Student: The target is a bacterial thiamin pyrophosphokinase: MPKGQHTVEKDKSYPYISFIPMTDDVELSLAGFKYNLARQMLNIGSTLTISNEIESLQAKVTVHDGLILQIRSTDLN

The starting nanobody is: DVQLVESGGGLVQPGGSLRLSCAASGRLTNVLLMGWFRQAPGKAREFVVAILSSGETVDAVSLEGRFTISRDNAKNTVYLQINSLRPEDTAVYYCASVTRDNTYIDGQRKTRYYWGQGTLVTVSS

This is the structural model for those sequences.
Amino acid sequence: MPKGQHTVEKDKSYPYISFIPMTDDVELSLAGFKYNLARQMLNIGSTLTISNEIESLQAKVTVHDGLILQIRSTDLN
Amino acid sequence: DVQLVESGGGLVQPGGSLRLSCAASGRLTNVLLMGWFRQAPGKAREFVVAILSSGETVDAVSLEGRFTISRDNAKNTVYLQINSLRPEDTAVYYCASVTRDNTYIDGQRKTRYYWGQGTLVTVSS
């Protein structure tokens, strides 16, 4: 996910969403999630953003700095 | 419980190729990704390449496709093929795995980031 604001939606087949820092000094905000964040600093190896869930119809992801990987998953995969 | 063990590092000449291996000592469950990071002396650790649970691969664009990951699910092993090696590829290469545990600790789902000890790749004449 590049720097900027992104909208994400629920997926019934893959209810979990994870954000994996790919650089140090990632700054991330999450709104409309089960576990929200406000300008949270993350480094490679951080687990804070693993296995979140979207609660709103349209949730927002803001990448203020750094590079982050989005992964959708389910308990069976 | 699970240990990641890298192997295959060494001294190679510019333009050469090298294949690194990363084997898990136990069974990994609920793996979100397995992949490779590297750290050159005096520099920050950087992402190289990963393979997702879906089988999709993601690589760092700056590496120009010279780094290829593959996975042997039967052996719980991932491989990193490095081609057209350059002196700036000299670094310690770390295998990593990110898993999601089904257990909760202190009201939070336990998540694990596994790291290997690293294997040194030196590219020099």
């Amino acid at each position: 996910m590049p720097k900027g604001q992104h909208t994400v939606e629920k997926d019934k087949s893959y209810p979990y969403i994870s954000f994996i820092p790919m650089t140090d000094d990632v700054e991330l905000s999450l709104a409309g999630f089960k576990y929200n964040l406000a300008r949270q600093m993350l480094n490679i190896g951080s687990t804070l953003t693993i296995s979140n869930e979207i609660e709103s119809l349209q949730a927002k992801v803001t990448v203020h700095d750094g590079l982050i990987l989005q992964i959708r998953s389910t308990d069976l995969n | 419980d699970v240990q990641l063990v890298e192997s295959g590092g060494g001294l190679v000449q510019p333009g050469g190729s090298l294949r690194l291996s990363c084997a898990a000592s136990g069974r990994l469950t609920n793996v979100l990704l397995m992949g490779w990071f590297r750290q050159a002396p005096g520099k920050a650790r950087e992402f190289v390449v990963a393979i997702l649970s879906s089988g999709e691969t993601v690589d760092a664009v700056s590496l120009e496709g010279r780094f290829t990951i593959s996975r042997d699910n039967a052996k719980n092993t991932v491989y990193l093929q490095i081609n057209s090696l350059r002196p700036e590829d000299t670094a310690v290469y770390y295998c990593a795995s990110v898993t999601r545990d089904n257990t909760y600790i202190d009201g939070q789902r336990k998540t694990r980031y596994y790291w290997g000890q690293g294997t040194l790749v030196t590219v020099s004449s």

How does it sit?

Tutor: All structures and outcomes here are computed, not measured. Numbering runs sequentially along each chain, without an antibody scheme. The binder's framework covers target Ile44 and Met22, CDR1 touches Ile20, and CDR2 meets Leu69 and Ile71. CDR3 rests on target Ile50 and forms salt bridges to Asp75. This design is our first baseline.

Student: What does L52F+V98L+Y113T do? Binder Leu52 touches target Ile71, Val98 touches Ile50, and Tyr113 touches Gly45 and Thr47.

Tutor: Computed binding goes down sharply. No reliable pose emerges, so the cause is unclear.

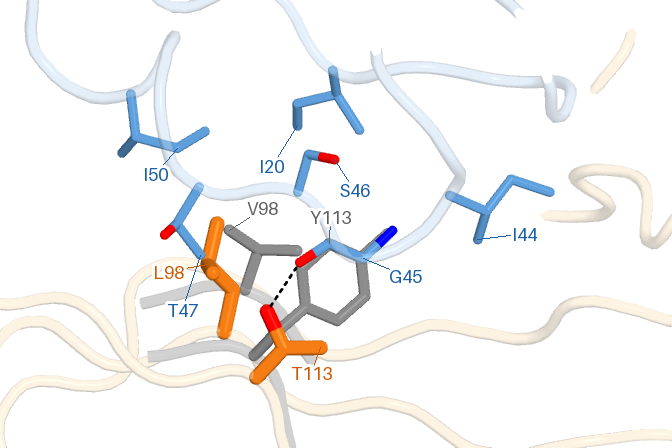
Y113T and V98L near target Ile20, Thr47 and Ile50, with old side chains gray, new ones orange and target residues blue. Throughout, dashed lines are the polar contacts of just the one model drawn; only those that persist from model to model count as bonds in the text.

Student: And L33E+R100D+R109K? Binder Leu33 contacts target Ile20, both arginines pair with Asp75, and Arg100 also hydrogen-bonds to Ser51 and Thr74.

Tutor: Predicted affinity is lower, and the pose is uncertain. Acidic groups beside a hydrophobic patch and an aspartate may be unwelcome.

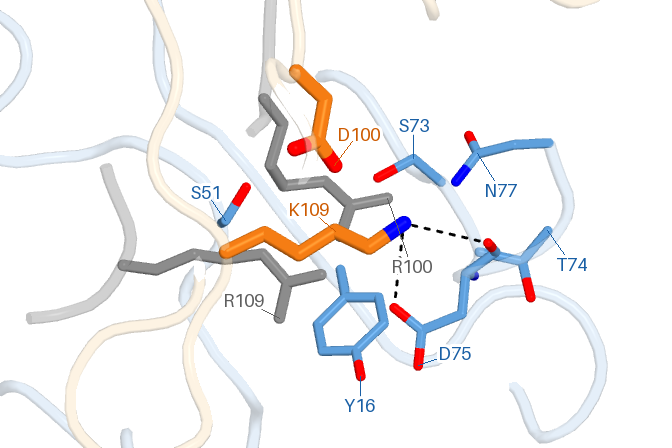
R100D and R109K near target Ser51 and Asp75.

Student: In N30Q+L32P+V58M, binder Asn30 has no stable contact, Leu32 grazes the target, and Val58 meets target Leu69.

Tutor: The calculation disfavors it, without settling on a pose. Proline might distort CDR1.

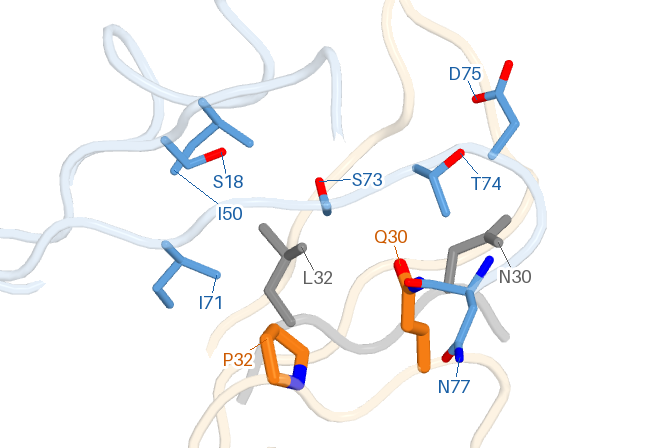
L32P and N30Q near target Ile71 and Ser73.

Student: L33A+T111Y+Y113S changes the binder's contacts with target Ile20, Ile50 and Gly45/Thr47, respectively. What happens?

Tutor: The predicted effect is negative, again without a dependable pose. Shrinking two side chains may sacrifice packing.

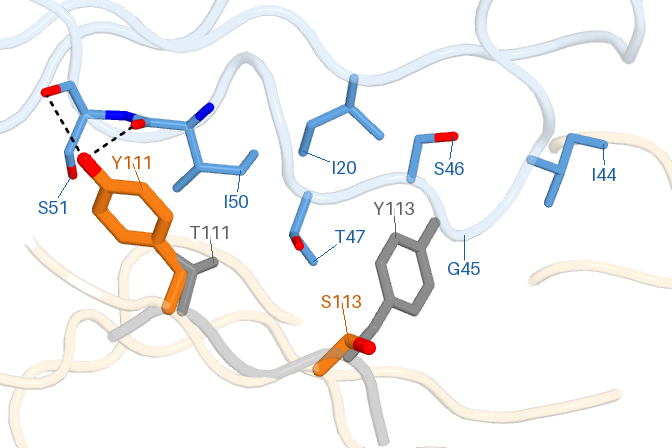
T111Y and Y113S near target Thr47 and Ile50.

Student: What about V58H+Q108L+T111L? Binder Val58 touches target Leu69, Thr111 touches Ile50, and Gln108 has no regular partner.

Tutor: Computed binding goes up greatly, making this the baseline. The pose shifts, with His58 still on target Leu69. Leu108 lies against target Lys34, Ile50, Asn52 and Glu53. Leu111 meets target Ser18, Ile50 and Ser51 and bonds backbone to backbone with Thr49. Burying more surface around Ile50 probably helps, though no mutation is isolated.

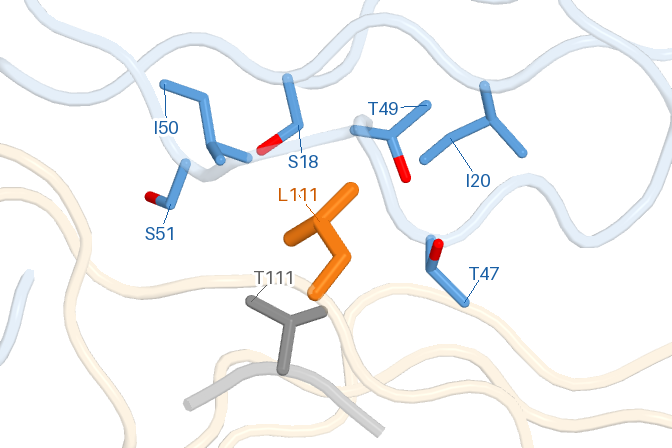
T111L near target Thr49, Ile50 and Ser51.

Student: In T29S+L52D+S54N, only binder Leu52 has a steady contact, with target Ile71.

Tutor: Predicted affinity is higher, and all three carry forward. Asp52 still touches target Ile71, while Ser29 brushes Leu76 and Asn77. Asn54 rests on target Tyr14 and hydrogen-bonds to the Arg72 backbone, so its longer amide may supply an extra anchor.

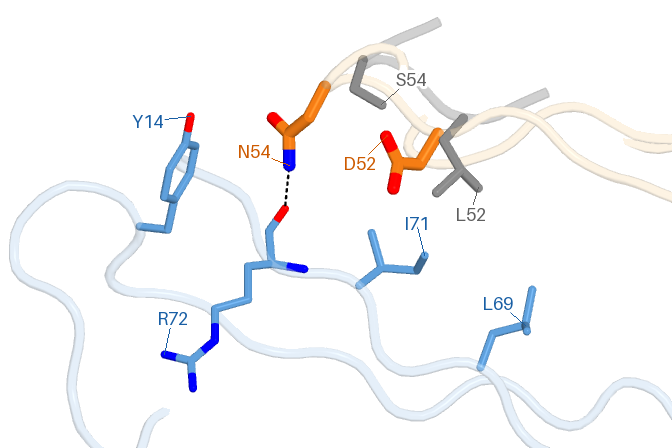
L52D and S54N near target Tyr14, Ile71 and Arg72.

Student: How about I105V+D106G? Binder Ile105 lies against target Tyr35 and Ile50, and Asp106 skims Tyr35.

Tutor: It is strongly disfavored by the calculation. Val105 leaves both partners and only grazes target Thr47, and Leu108 loses target Lys34. Valine may be too short here.

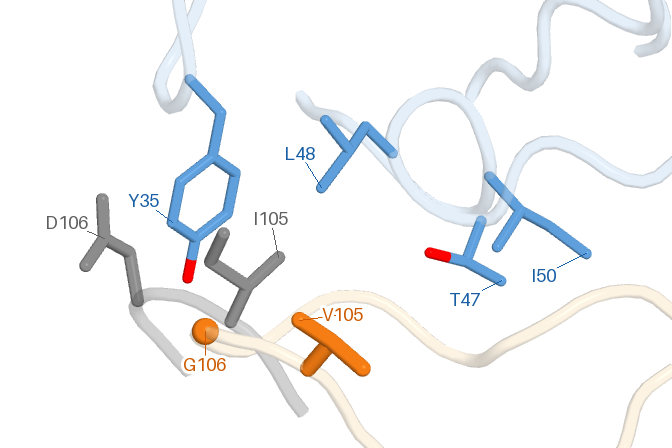
I105V and D106G near target Tyr35 and Ile50.

Student: And D101T+D106G, where binder Asp101 has no lasting contact and Asp106 skims target Tyr35?

Tutor: The predicted effect is strongly negative. Neither replacement gains a partner, and binder Ile105 loses target Tyr35 and Ile50. An indirect change in loop shape is plausible.

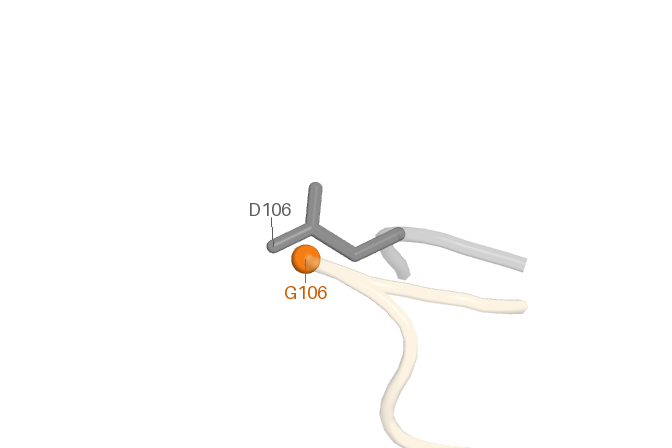
D106G, with the old binder overlaid on the new pose and no target residue close enough to draw.

Student: What of L108N+K110M? Binder Leu108 contacts target Lys34, Tyr35, Ile50, Asn52 and Glu53, and Lys110 contacts Ile50.

Tutor: Computed binding goes down. Met110 keeps target Ile50, and Asn108 hydrogen-bonds to Lys34, Glu53 and the Ser51 backbone but loses Tyr35 and Asn52. Polar bonds compete with water and may not repay the lost packing.

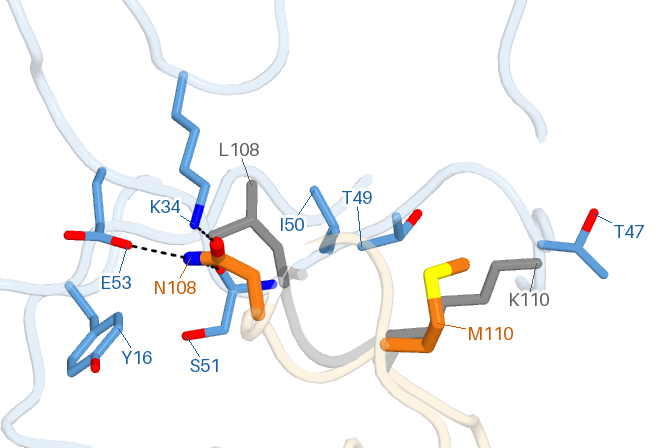
L108N and K110M near target Lys34, Ile50 and Glu53.

Student: In R100V+D106G, binder Arg100 currently hydrogen-bonds to target Ser73 and touches Asp75, while Asp106 skims Tyr35.

Tutor: The calculation favors it, so it becomes the baseline. Val100 meets target Leu76, Gly106 has no steady contact, and binder Ser29 and Asn30 engage target Asn77. A compact hydrophobe may let the target's tail settle against CDR1. D106G also appears in two disfavored variants, so its own contribution is unclear.

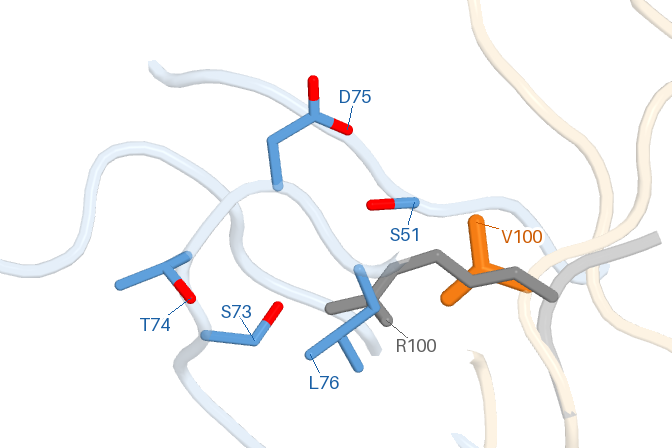
R100V near target Ser73, Asp75 and Leu76.

Student: And N30W+D52V+L111F? Binder Asn30 touches target Leu76 and Asn77, Asp52 touches Ile71, and Leu111 touches Ile20 and residues 49–51.

Tutor: Predicted affinity is much lower. Trp30 keeps only target Asn77, and Val52 keeps Ile71. Phe111 reaches target Pro21 but loses the Thr49 backbone bond, perhaps because the ring is too bulky.

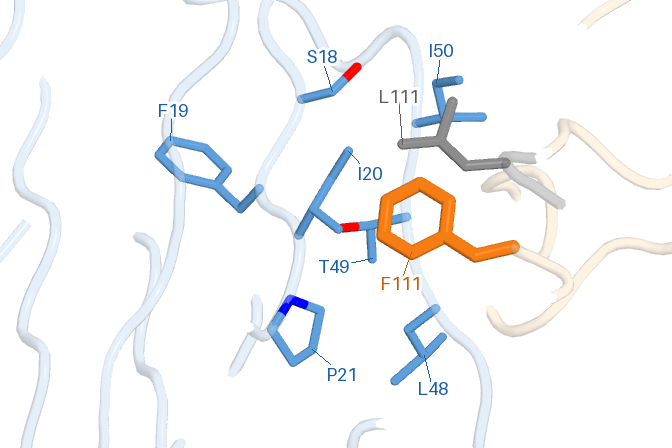
L111F near target Ile20, Pro21 and Thr49.

Student: What about R109G+L111I+Y113R? Binder Arg109 bonds to target Ser51, Asp75 and Leu76, Leu111 bonds to Thr49, and Tyr113 covers Ile20, Ile44 and Gly45.

Tutor: Computed binding goes down steeply. The pose moves, and the bonds from positions 109 and 111 vanish. Arg113 hydrogen-bonds to the backbone of target Pro21 and Ile44 but leaves Ile20. CDR3 probably loses its alignment.

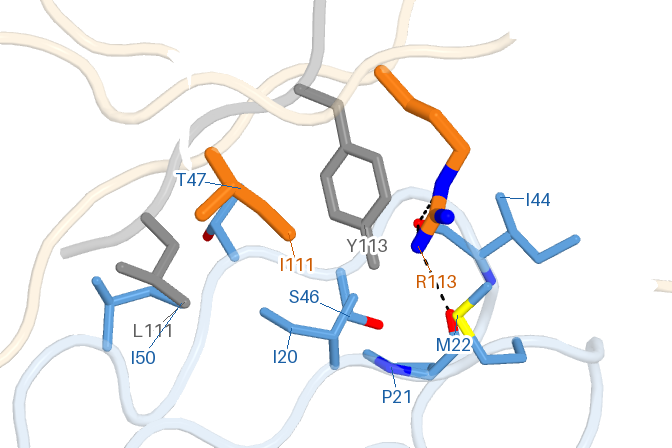
L111I and Y113R near target Ile20, Ile44 and Ile50.

Student: In S29D+V100S+L108F, binder Ser29 bonds to target Asn77, Val100 touches Leu76, and Leu108 sits between Tyr35 and Ile50.

Tutor: The calculation strongly disfavors it. In a shifted pose, Asp29 and Ser100 largely release the target's tail, and Phe108 contacts target Leu37, Leu48 and Ile50. Disturbing both regions may explain the drop.

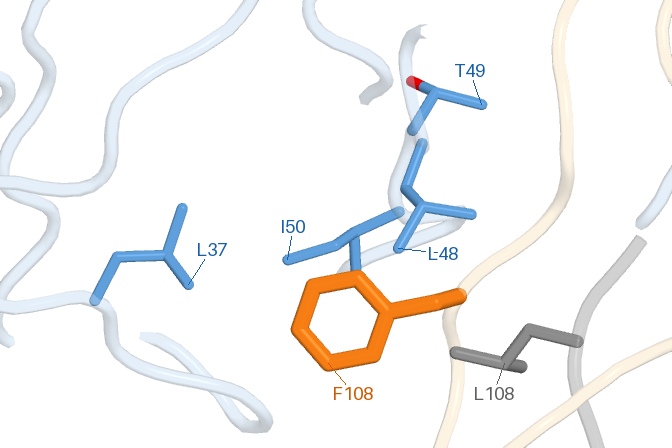
L108F near target Leu37, Leu48 and Ile50, with the old binder overlaid on the new pose.

Student: How does I105M+L108W+K110Y fare? Binder Ile105 and Leu108 share target Tyr35, and Leu108 and Lys110 share Ile50.

Tutor: The predicted effect is negative. Tyr110 keeps target Ile50, but Met105 disengages and Trp108 retains only Tyr35. Tryptophan may not fit where leucine does.

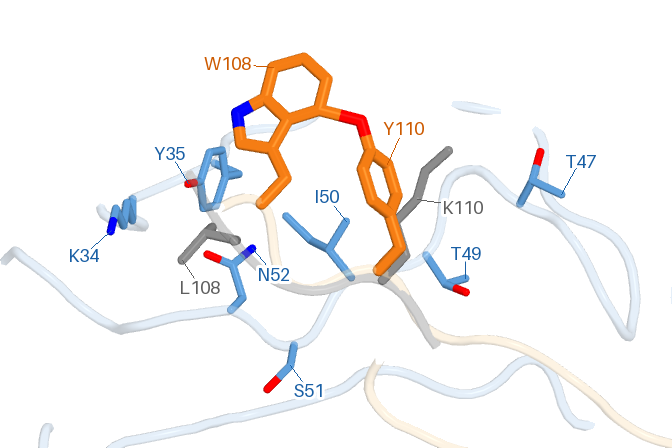
L108W and K110Y near target Tyr35 and Ile50.

Student: And S29N+S53I+R109V? Binder Ser29 bonds to target Asn77, Ser53 grazes Ser73 and Leu76, and Arg109 bonds to Ser51, Asp75 and Leu76.

Tutor: Predicted affinity is far lower. Asn29 loses its contact, Ile53 stays peripheral, and Val109 simply touches target Ile50. Valine cannot form the salt bridge, which probably contributes.

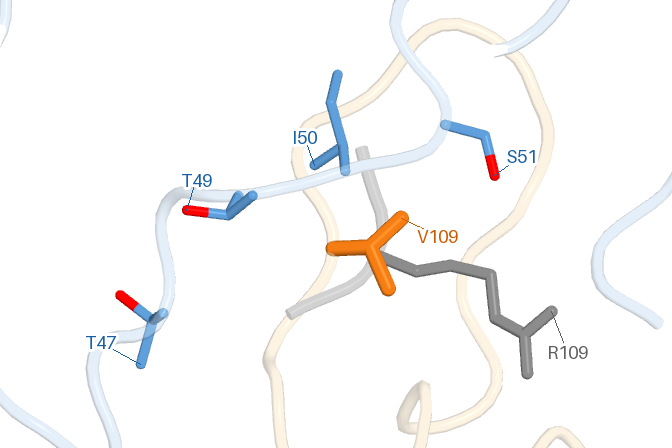
R109V near target Ile50 and Ser51, with the old binder overlaid on the new pose.

Student: What about L32T+D52M+I105V? Binder Leu32 touches target Ile71 and Leu76, Asp52 touches Ile71, and Ile105 touches Tyr35.

Tutor: Computed binding goes down heavily, and the pose shifts. Met52 adds target Leu69, but Thr32 loses Leu76 and Val105 loses Tyr35. Shorter side chains may loosen both loops.

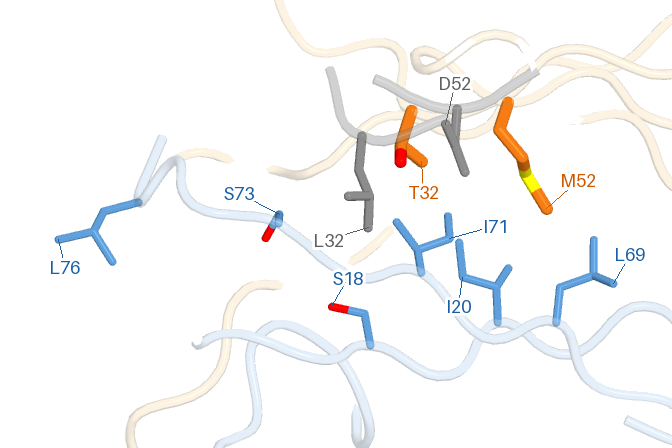
L32T and D52M near target Leu69, Ile71 and Leu76.

Student: Which design is best overall?

Tutor: It combines V58H+Q108L+T111L, T29S+L52D+S54N and R100V+D106G, with a confidently modelled interface and much higher predicted affinity than the start: DVQLVESGGGLVQPGGSLRLSCAASGRLSNVLLMGWFRQAPGKAREFVVAIDSNGETHDAVSLEGRFTISRDNAKNTVYLQINSLRPEDTAVYYCASVTVDNTYIGGLRKLRYYWGQGTLVTVSS

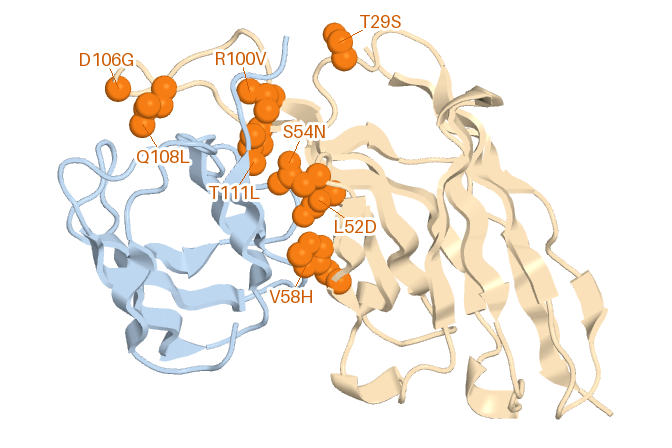
The final complex, with the target pale blue, the binder pale orange and changed side chains as orange spheres.

Student: So what does this target want?

Tutor: The predictions favor medium-sized hydrophobes in CDR3: Leu108 and Leu111 around target Ile50, Ile105 on Tyr35, and Val100 on Leu76. Backbone bonds from binder 109 and 111 to target Ser51 and Thr49 align that loop, and Arg109 pairs with target Asp75. Binder Tyr113 and the framework aromatics cover target Ile20, Met22 and Ile44, while Leu32 and His58 cover Ile71. At the edges, binder Ser29 and Asn54 offer small polar groups to the target's backbone.

Since mutations come in groups, individual lessons remain inferences. Still, the predictions argue against aromatics at binder 108 or 111, a polar residue at 108, shortening Ile105, and replacing Arg109 or Tyr113.